Q: The target, a serine protease from Paenibacillus glacialis, is: MDYFHLSLDPRISDPAEPAGLSNVVKTEMLTSSRSHELRELELQFPIRGVGQPTYPDYLERPFPLLSDGLKRLIEMYCPRMPYEPVGLLDIGRMRHDTYWLMVPPRNACLSGQSQFHPDGSLKELVLDSNKVGEQMLFQIDGIRETEIVIHLAVAESLLRRDFTGIKLTRVKQDTSH

The starting design, a 73-residue minibinder, is: NDEDDKILKRFFKRNKLLLKLLVKYLKKNGSGGFIEAEKILIDVFQENYGASPRRAKRLAKIVIKALKKKVKQ

In silico complex, binder last:
Amino acid sequence: MDYFHLSLDPRISDPAEPAGLSNVVKTEMLTSSRSHELRELELQFPIRGVGQPTYPDYLERPFPLLSDGLKRLIEMYCPRMPYEPVGLLDIGRMRHDTYWLMVPPRNACLSGQSQFHPDGSLKELVLDSNKVGEQMLFQIDGIRETEIVIHLAVAESLLRRDFTGIKLTRVKQDTSH
Amino acid sequence: NDEDDKILKRFFKRNKLLLKLLVKYLKKNGSGGFIEAEKILIDVFQENYGASPRRAKRLAKIVIKALKKKVKQ
Repeated sequence: MDYFHLSLDPRISDPAEPAGLSNVVKTEMLTSSRSHELRELELQFPIRGVGQPTYPDYLERPFPLLSDGLKRLIEMYCPRMPYEPVGLLDIGRMRHDTYWLMVPPRNACLSGQSQFHPDGSLKELVLDSNKVGEQMLFQIDGIRETEIVIHLAVAESLLRRDFTGIKLTRVKQDTSH
Repeated sequence: NDEDDKILKRFFKRNKLLLKLLVKYLKKNGSGGFIEAEKILIDVFQENYGASPRRAKRLAKIVIKALKKKVKQ
């Protein structure tokens, strides 16, 4: 079964970025055991001051954020995954946009064929086909990066719609063993 | 009512930065700015608190009344 890495389309100029989100939300809260803590936080942020901010359906900095439309589609495949609203406020334009912070399950499907740079950063992600399971959307456990991976069914559903800012890259699988 | 009061309590506890920014904007922009601030508050109540359009409008007006008092200080 094919899986795809979900990322922000690099052709998007000046994607909106919530200033201070990483000061409020800590990586350890983005786990199933601690995601309930997100509900206690103030998740309303001014956007970073850039020229003409754009509002694609997928944002990556500082954490993956989903537009309302993209969240509704993903929720059809992942209804029990936590989603928390994050407000992006452009006070100069008096514009408010809601995005959704998701807490994907961590999947220990990293293949030994995956390659890393000397500093420990990921060079090439390879999934172990025997460990990947049947999850529709997940993040890779055991690496420093946030790598969001989606099932073909989700990828096809995304591609049938007019979402902006989505880049999908097929992820290599190790089928030996 | 009781559901409105629960949502407002959570809102005021968890939106202190938003309210601070709105007060700052309103002090600079006068009475015309309240229309725009109300639109933002409606969106927040609908999207972040799951309020119906009717409830979101009612709650936003309550918050606007509070902001008018703050702006005068």

Where do they meet?

A: Binder helix 1 hydrogen-bonds near target R39 and E42 and lays nonpolar side chains against target P46, L89, I91 and M94. Helix 2 covers target P85, M94, H96 and T98, close to D68. All structures and binding effects here come from computation, not experiment. The best design so far serves as each trial's template.

Q: Binder K16 makes a backbone hydrogen bond to target E42, and I40 touches target M94 and H96. Suppose K16R/I40M were introduced. What would happen to binding?

A: It would probably weaken. R16 adds a salt bridge to target E42 and M40 reaches target R95, but binder L18 and D43 lose hydrogen bonds, perhaps outweighing those gains.

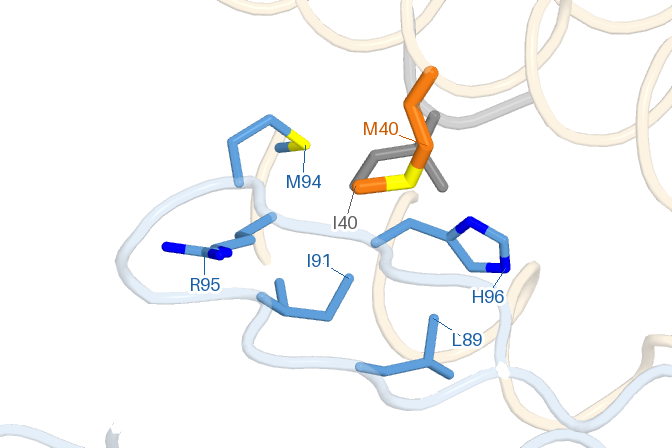
I40M near target M94, R95 and H96, with the old side chain gray, the new one orange and target residues blue. Dashes in these pictures mark polar contacts in a single prediction; the discussion ignores those that don't recur across predictions.

Q: Binder E47 rests against target T98, near the like-charged D68. Would I40M/E47K strengthen the grip?

A: Yes, predicted binding strengthens, and both enter the template. M40 again reaches target R95, and K47 keeps the T98 contact. Removing the repulsion plausibly helps, though neither substitution is isolated.

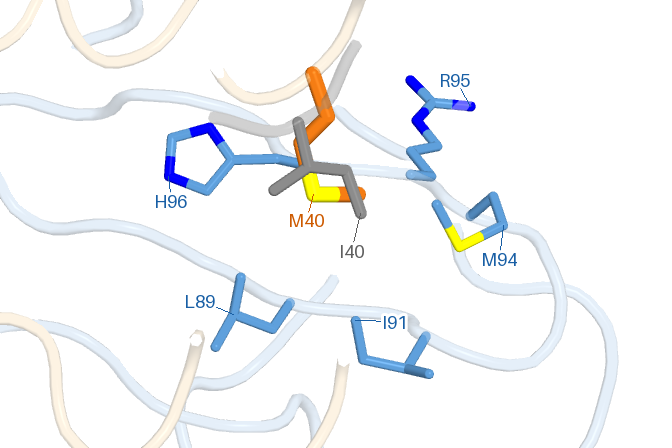
I40M beside target M94, R95 and H96.

Q: Binder L18 touches target L89, and K47 target T98. Will L18Y/K47R let the binder engage more strongly?

A: No, far less strongly in the prediction. No reliable pose emerges, so contacts cannot explain it.

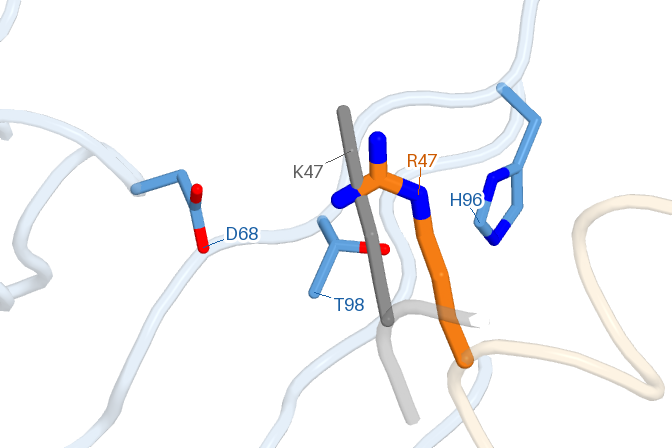
K47R with target D68, H96 and T98.

Q: Binder N48 touches target P85 and hydrogen-bonds to T98. Describe the change in predicted affinity from N48A.

A: It rises, and A48 is kept. Alanine gives up the hydrogen bond but still meets target P85. A small, nonpolar, helix-favoring residue probably suits that proline ring better.

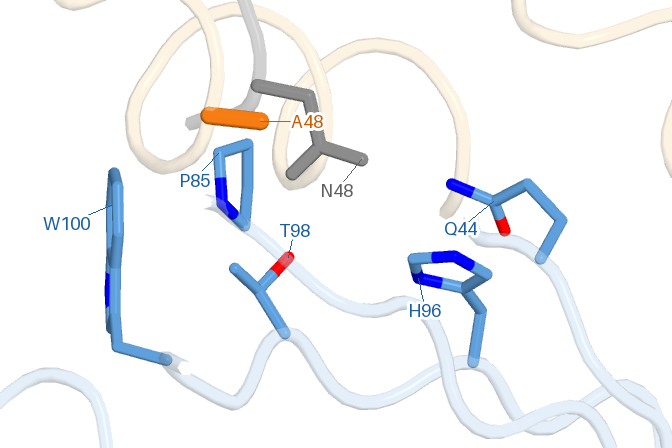
N48A near target P85, T98 and W100.

Q: Binder K16 bonds through its backbone to target E42, while K47 lies against target D68 and T98. What would K16L/K47L do?

A: Binding would probably weaken sharply. Those contacts persist, but two positive charges beside acidic target residues disappear, a likely cost.

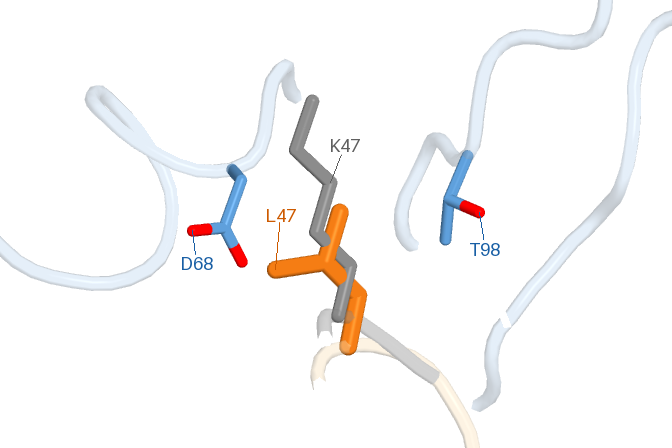
K47L beside target D68 and T98.

Q: Binder D2 has no lasting target contact, and K16 has its backbone bond. Would D2K/K16R strengthen the grip?

A: Yes, modelled binding improves, and both carry forward. K2 makes no stable contact and R16 keeps the bond to target E42. Added positive charge may suit this acidic site, but the contacts show no clear cause.

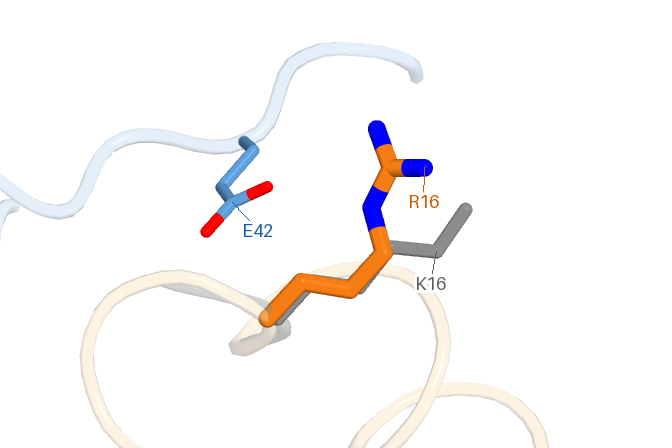
K16R beside target E42.

Q: Binder L17 bonds to target E42 through its backbone and touches L89, while L22 meets target M94. Will L17F/L22W engage more strongly?

A: No, predicted engagement is much weaker. F17 loses its hold, and W22 shifts to target L89 and I91. The larger rings may displace the helix.

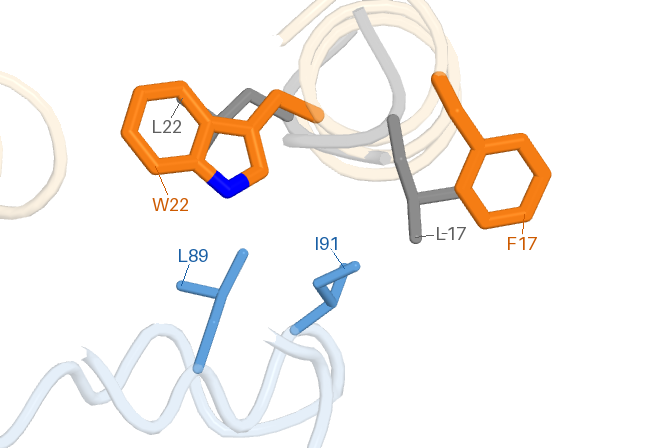
L17F/L22W near target L89 and I91, with the old binder laid onto the new pose.

Q: Binder E36 grazes target M94, and D43 has no consistent partner. How does predicted affinity change with E36V/D43N?

A: It falls steeply. V36 makes no lasting contact and N43 brushes target H96. Binder K47 even gains a salt bridge to target D68, so the contacts leave the drop unexplained.

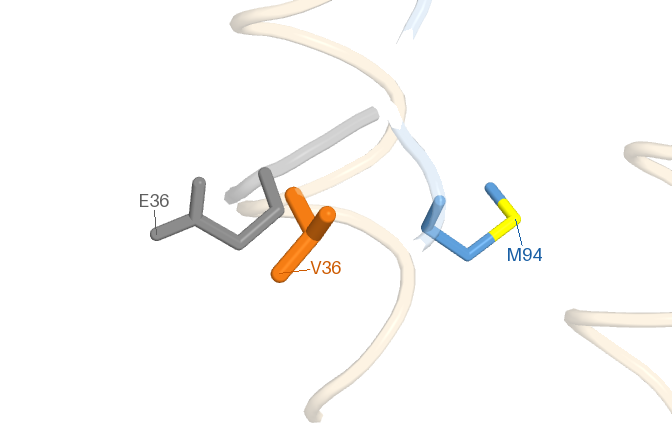
E36V near target M94.

Q: Binder R14 forms a salt bridge with target E84, L17 meets target E42 and L89, and E36 skims target M94. Suppose R14I/L17F/E36K were introduced?

A: Binding would likely be much weaker. I14 leans on target E42, F17 trades L89 for P46, and K36 meets M94. Losing the salt bridge, along with binder N15's hydrogen bond to target Q44, may contribute.

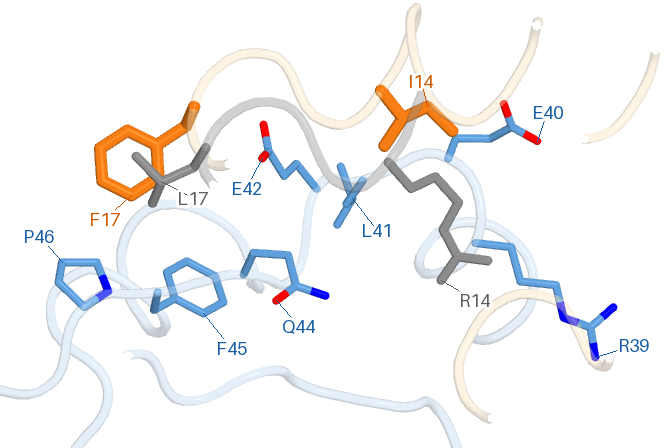
R14I/L17F near target E42, Q44 and P46.

Q: Binder A48 sits against target P85. Would A48S strengthen the grip?

A: No, the predicted grip weakens greatly. Serine still touches target P85, but its hydroxyl gains no hydrogen bond to the target. As with asparagine, polarity seems unwelcome here.

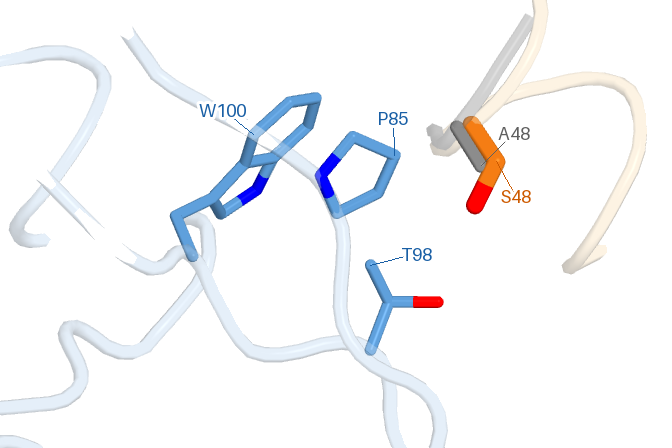
A48S near target P85, T98 and W100.

Q: Binder K47 lies along target D68 and T98. Will K47Y engage more strongly?

A: No, far less strongly in the model. Tyrosine touches the same residues, suggesting that a neutral ring cannot replace a flexible positive side chain beside the aspartate.

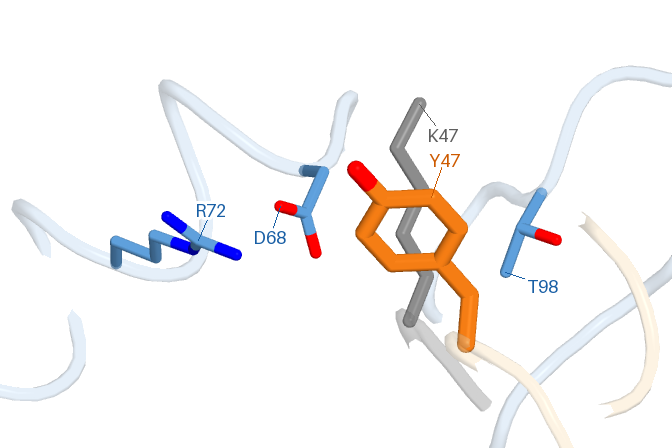
K47Y with target D68, R72 and T98.

Q: Binder R14 pairs with target E84, while L26 and I42 have no stable target contact. Describe the effect of R14K/L26F/I42T.

A: Predicted affinity rises, and all three join the template. K14 leaves target E84 to hydrogen-bond with the backbone of target R39, E40 and L41. F26 reaches target M94, while T42 stays uninvolved. Both the backbone anchoring and the added nonpolar contact could help.

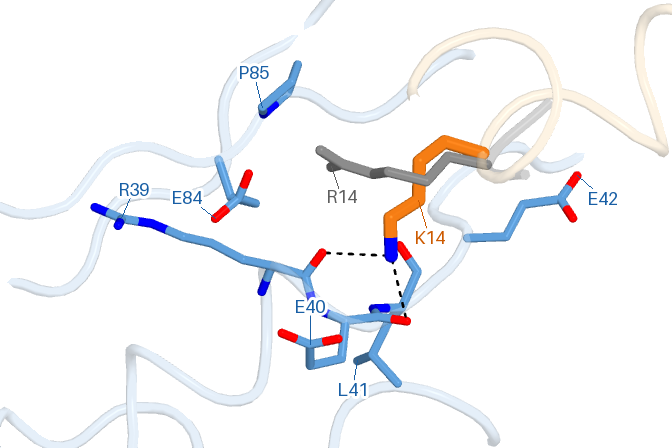
R14K with target R39, E40, L41 and E84.

Q: Binder K14 now holds that backbone, and K47 meets target D68 and T98. What would K14N/K47R do?

A: Binding would probably drop sharply. N14 only brushes the target, likely too short to anchor there. R47 forms a salt bridge with target D68 but also approaches the positive R72.

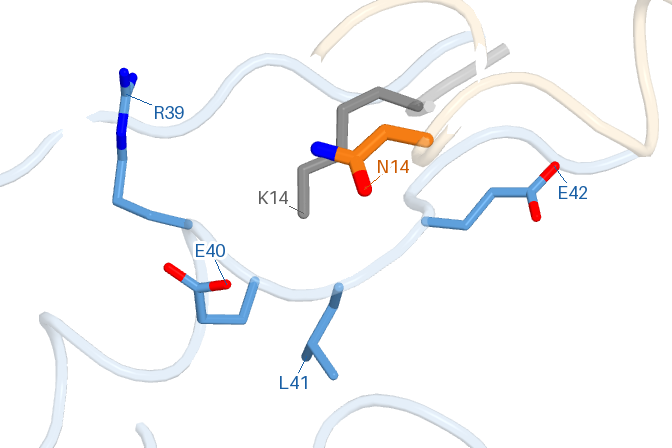
K14N near target R39, E40 and L41.

Q: Binder R16 has backbone and salt-bridge links to target E42, M40 covers target M94, R95 and H96, and K47 meets target D68 and T98. Would R16Y/M40W/K47W strengthen the grip?

A: No, predicted binding is far weaker, and no dependable pose is found. Bulk or lost charge could be responsible, but that is a guess.

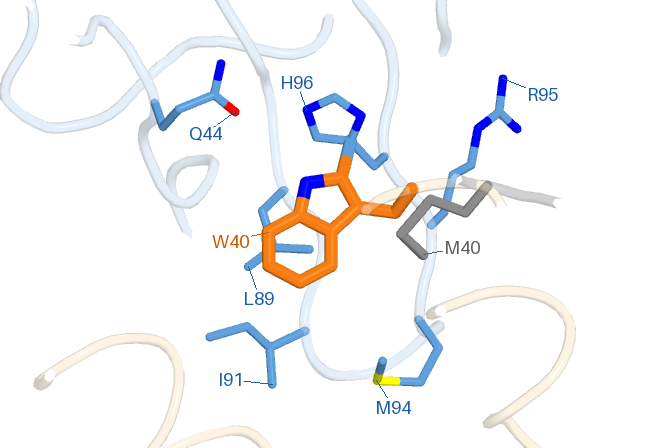
M40W with target M94, R95 and H96.

Q: Binder N15 hydrogen-bonds to target Q44, R16 pairs with target E42, and K57 has no lasting contact. Will N15I/R16K/K57E engage more strongly?

A: No, much less strongly by prediction. I15 cannot make that side-chain hydrogen bond and merely grazes target E42. K16 retains the backbone bond without the salt bridge, and E57 finds no partner. The lost polar links probably matter.

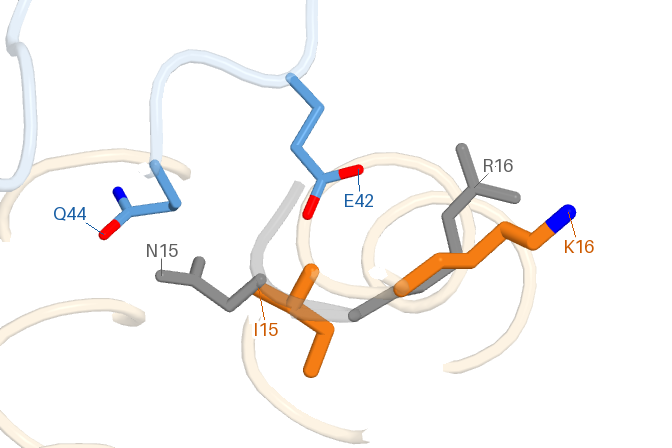
N15I/R16K beside target E42 and Q44.

Q: Binder M40 spans target M94, R95 and H96, while R55 has no regular contact. How does predicted affinity respond to M40L/R55Q?

A: It holds about steady, and the template stays unchanged. L40 covers the same residues and Q55 none, so leucine appears a fair stand-in for methionine.

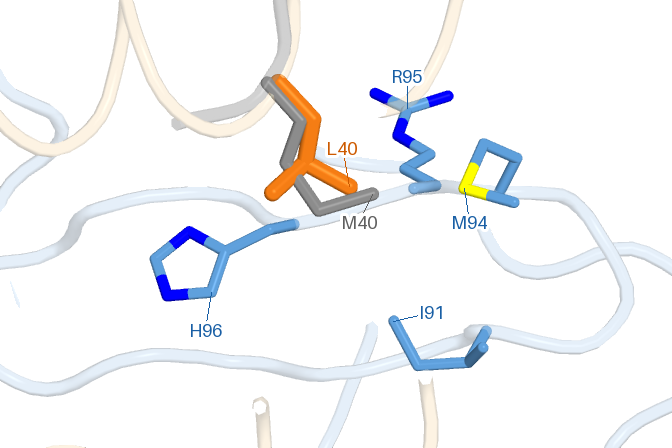
M40L beside target M94, R95 and H96.

Q: Binder K14 anchors to the backbone of target R39 to L41, and K47 adjoins target D68 and T98. Suppose K14N/K47E were introduced?

A: Binding would likely weaken greatly. N14 again loses the anchoring. E47 hydrogen-bonds to target T98 but puts negative charge back beside D68, so both substitutions may hurt.

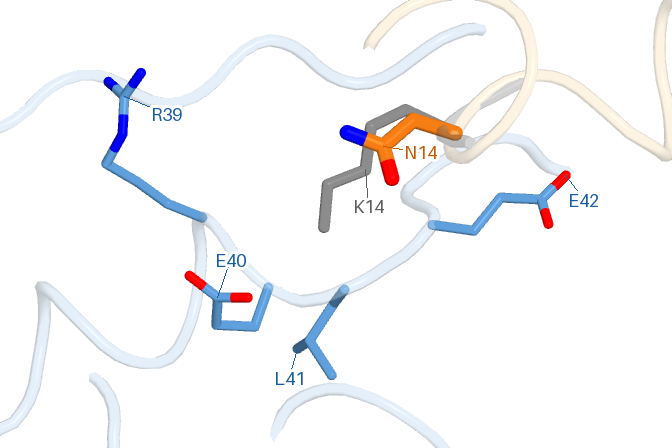
K14N with target R39, E40, L41 and E42.

Q: Which design is best overall?

A: The template carrying D2K/R14K/K16R/L26F/I40M/I42T/E47K/N48A, predicted with a confident interface to bind far better than the start: NKEDDKILKRFFKKNRLLLKLLVKYFKKNGSGGFIEAEKMLTDVFQKAYGASPRRAKRLAKIVIKALKKKVKQ

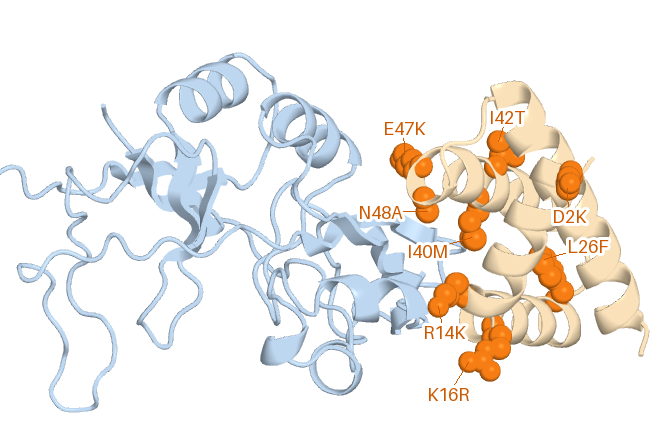
The final complex, with the target pale blue, the binder pale orange and side chains differing from the start as orange spheres.

Q: What does this target want from a binder?

A: On binder helix 1, the predictions favor K14 reaching the backbone of target R39 to L41, N15 hydrogen-bonding to target Q44, and R16 pairing with target E42. Binder L17, L18, L21, L22, Y25 and F26 supply a nonpolar face for target L89, I91 and M94.

On helix 2, they favor methionine or leucine at 40 and valine at 44 against target H96, lysine at 47 beside target D68, and alanine at 48 against target P85.

They argue against polar residues at binder position 48 and tyrosine at 47. With less certainty, since these came in combinations, they also disfavor glutamate, leucine or arginine at 47, asparagine or isoleucine at 14, and aromatic replacements at 16, 17, 18, 22 or 40.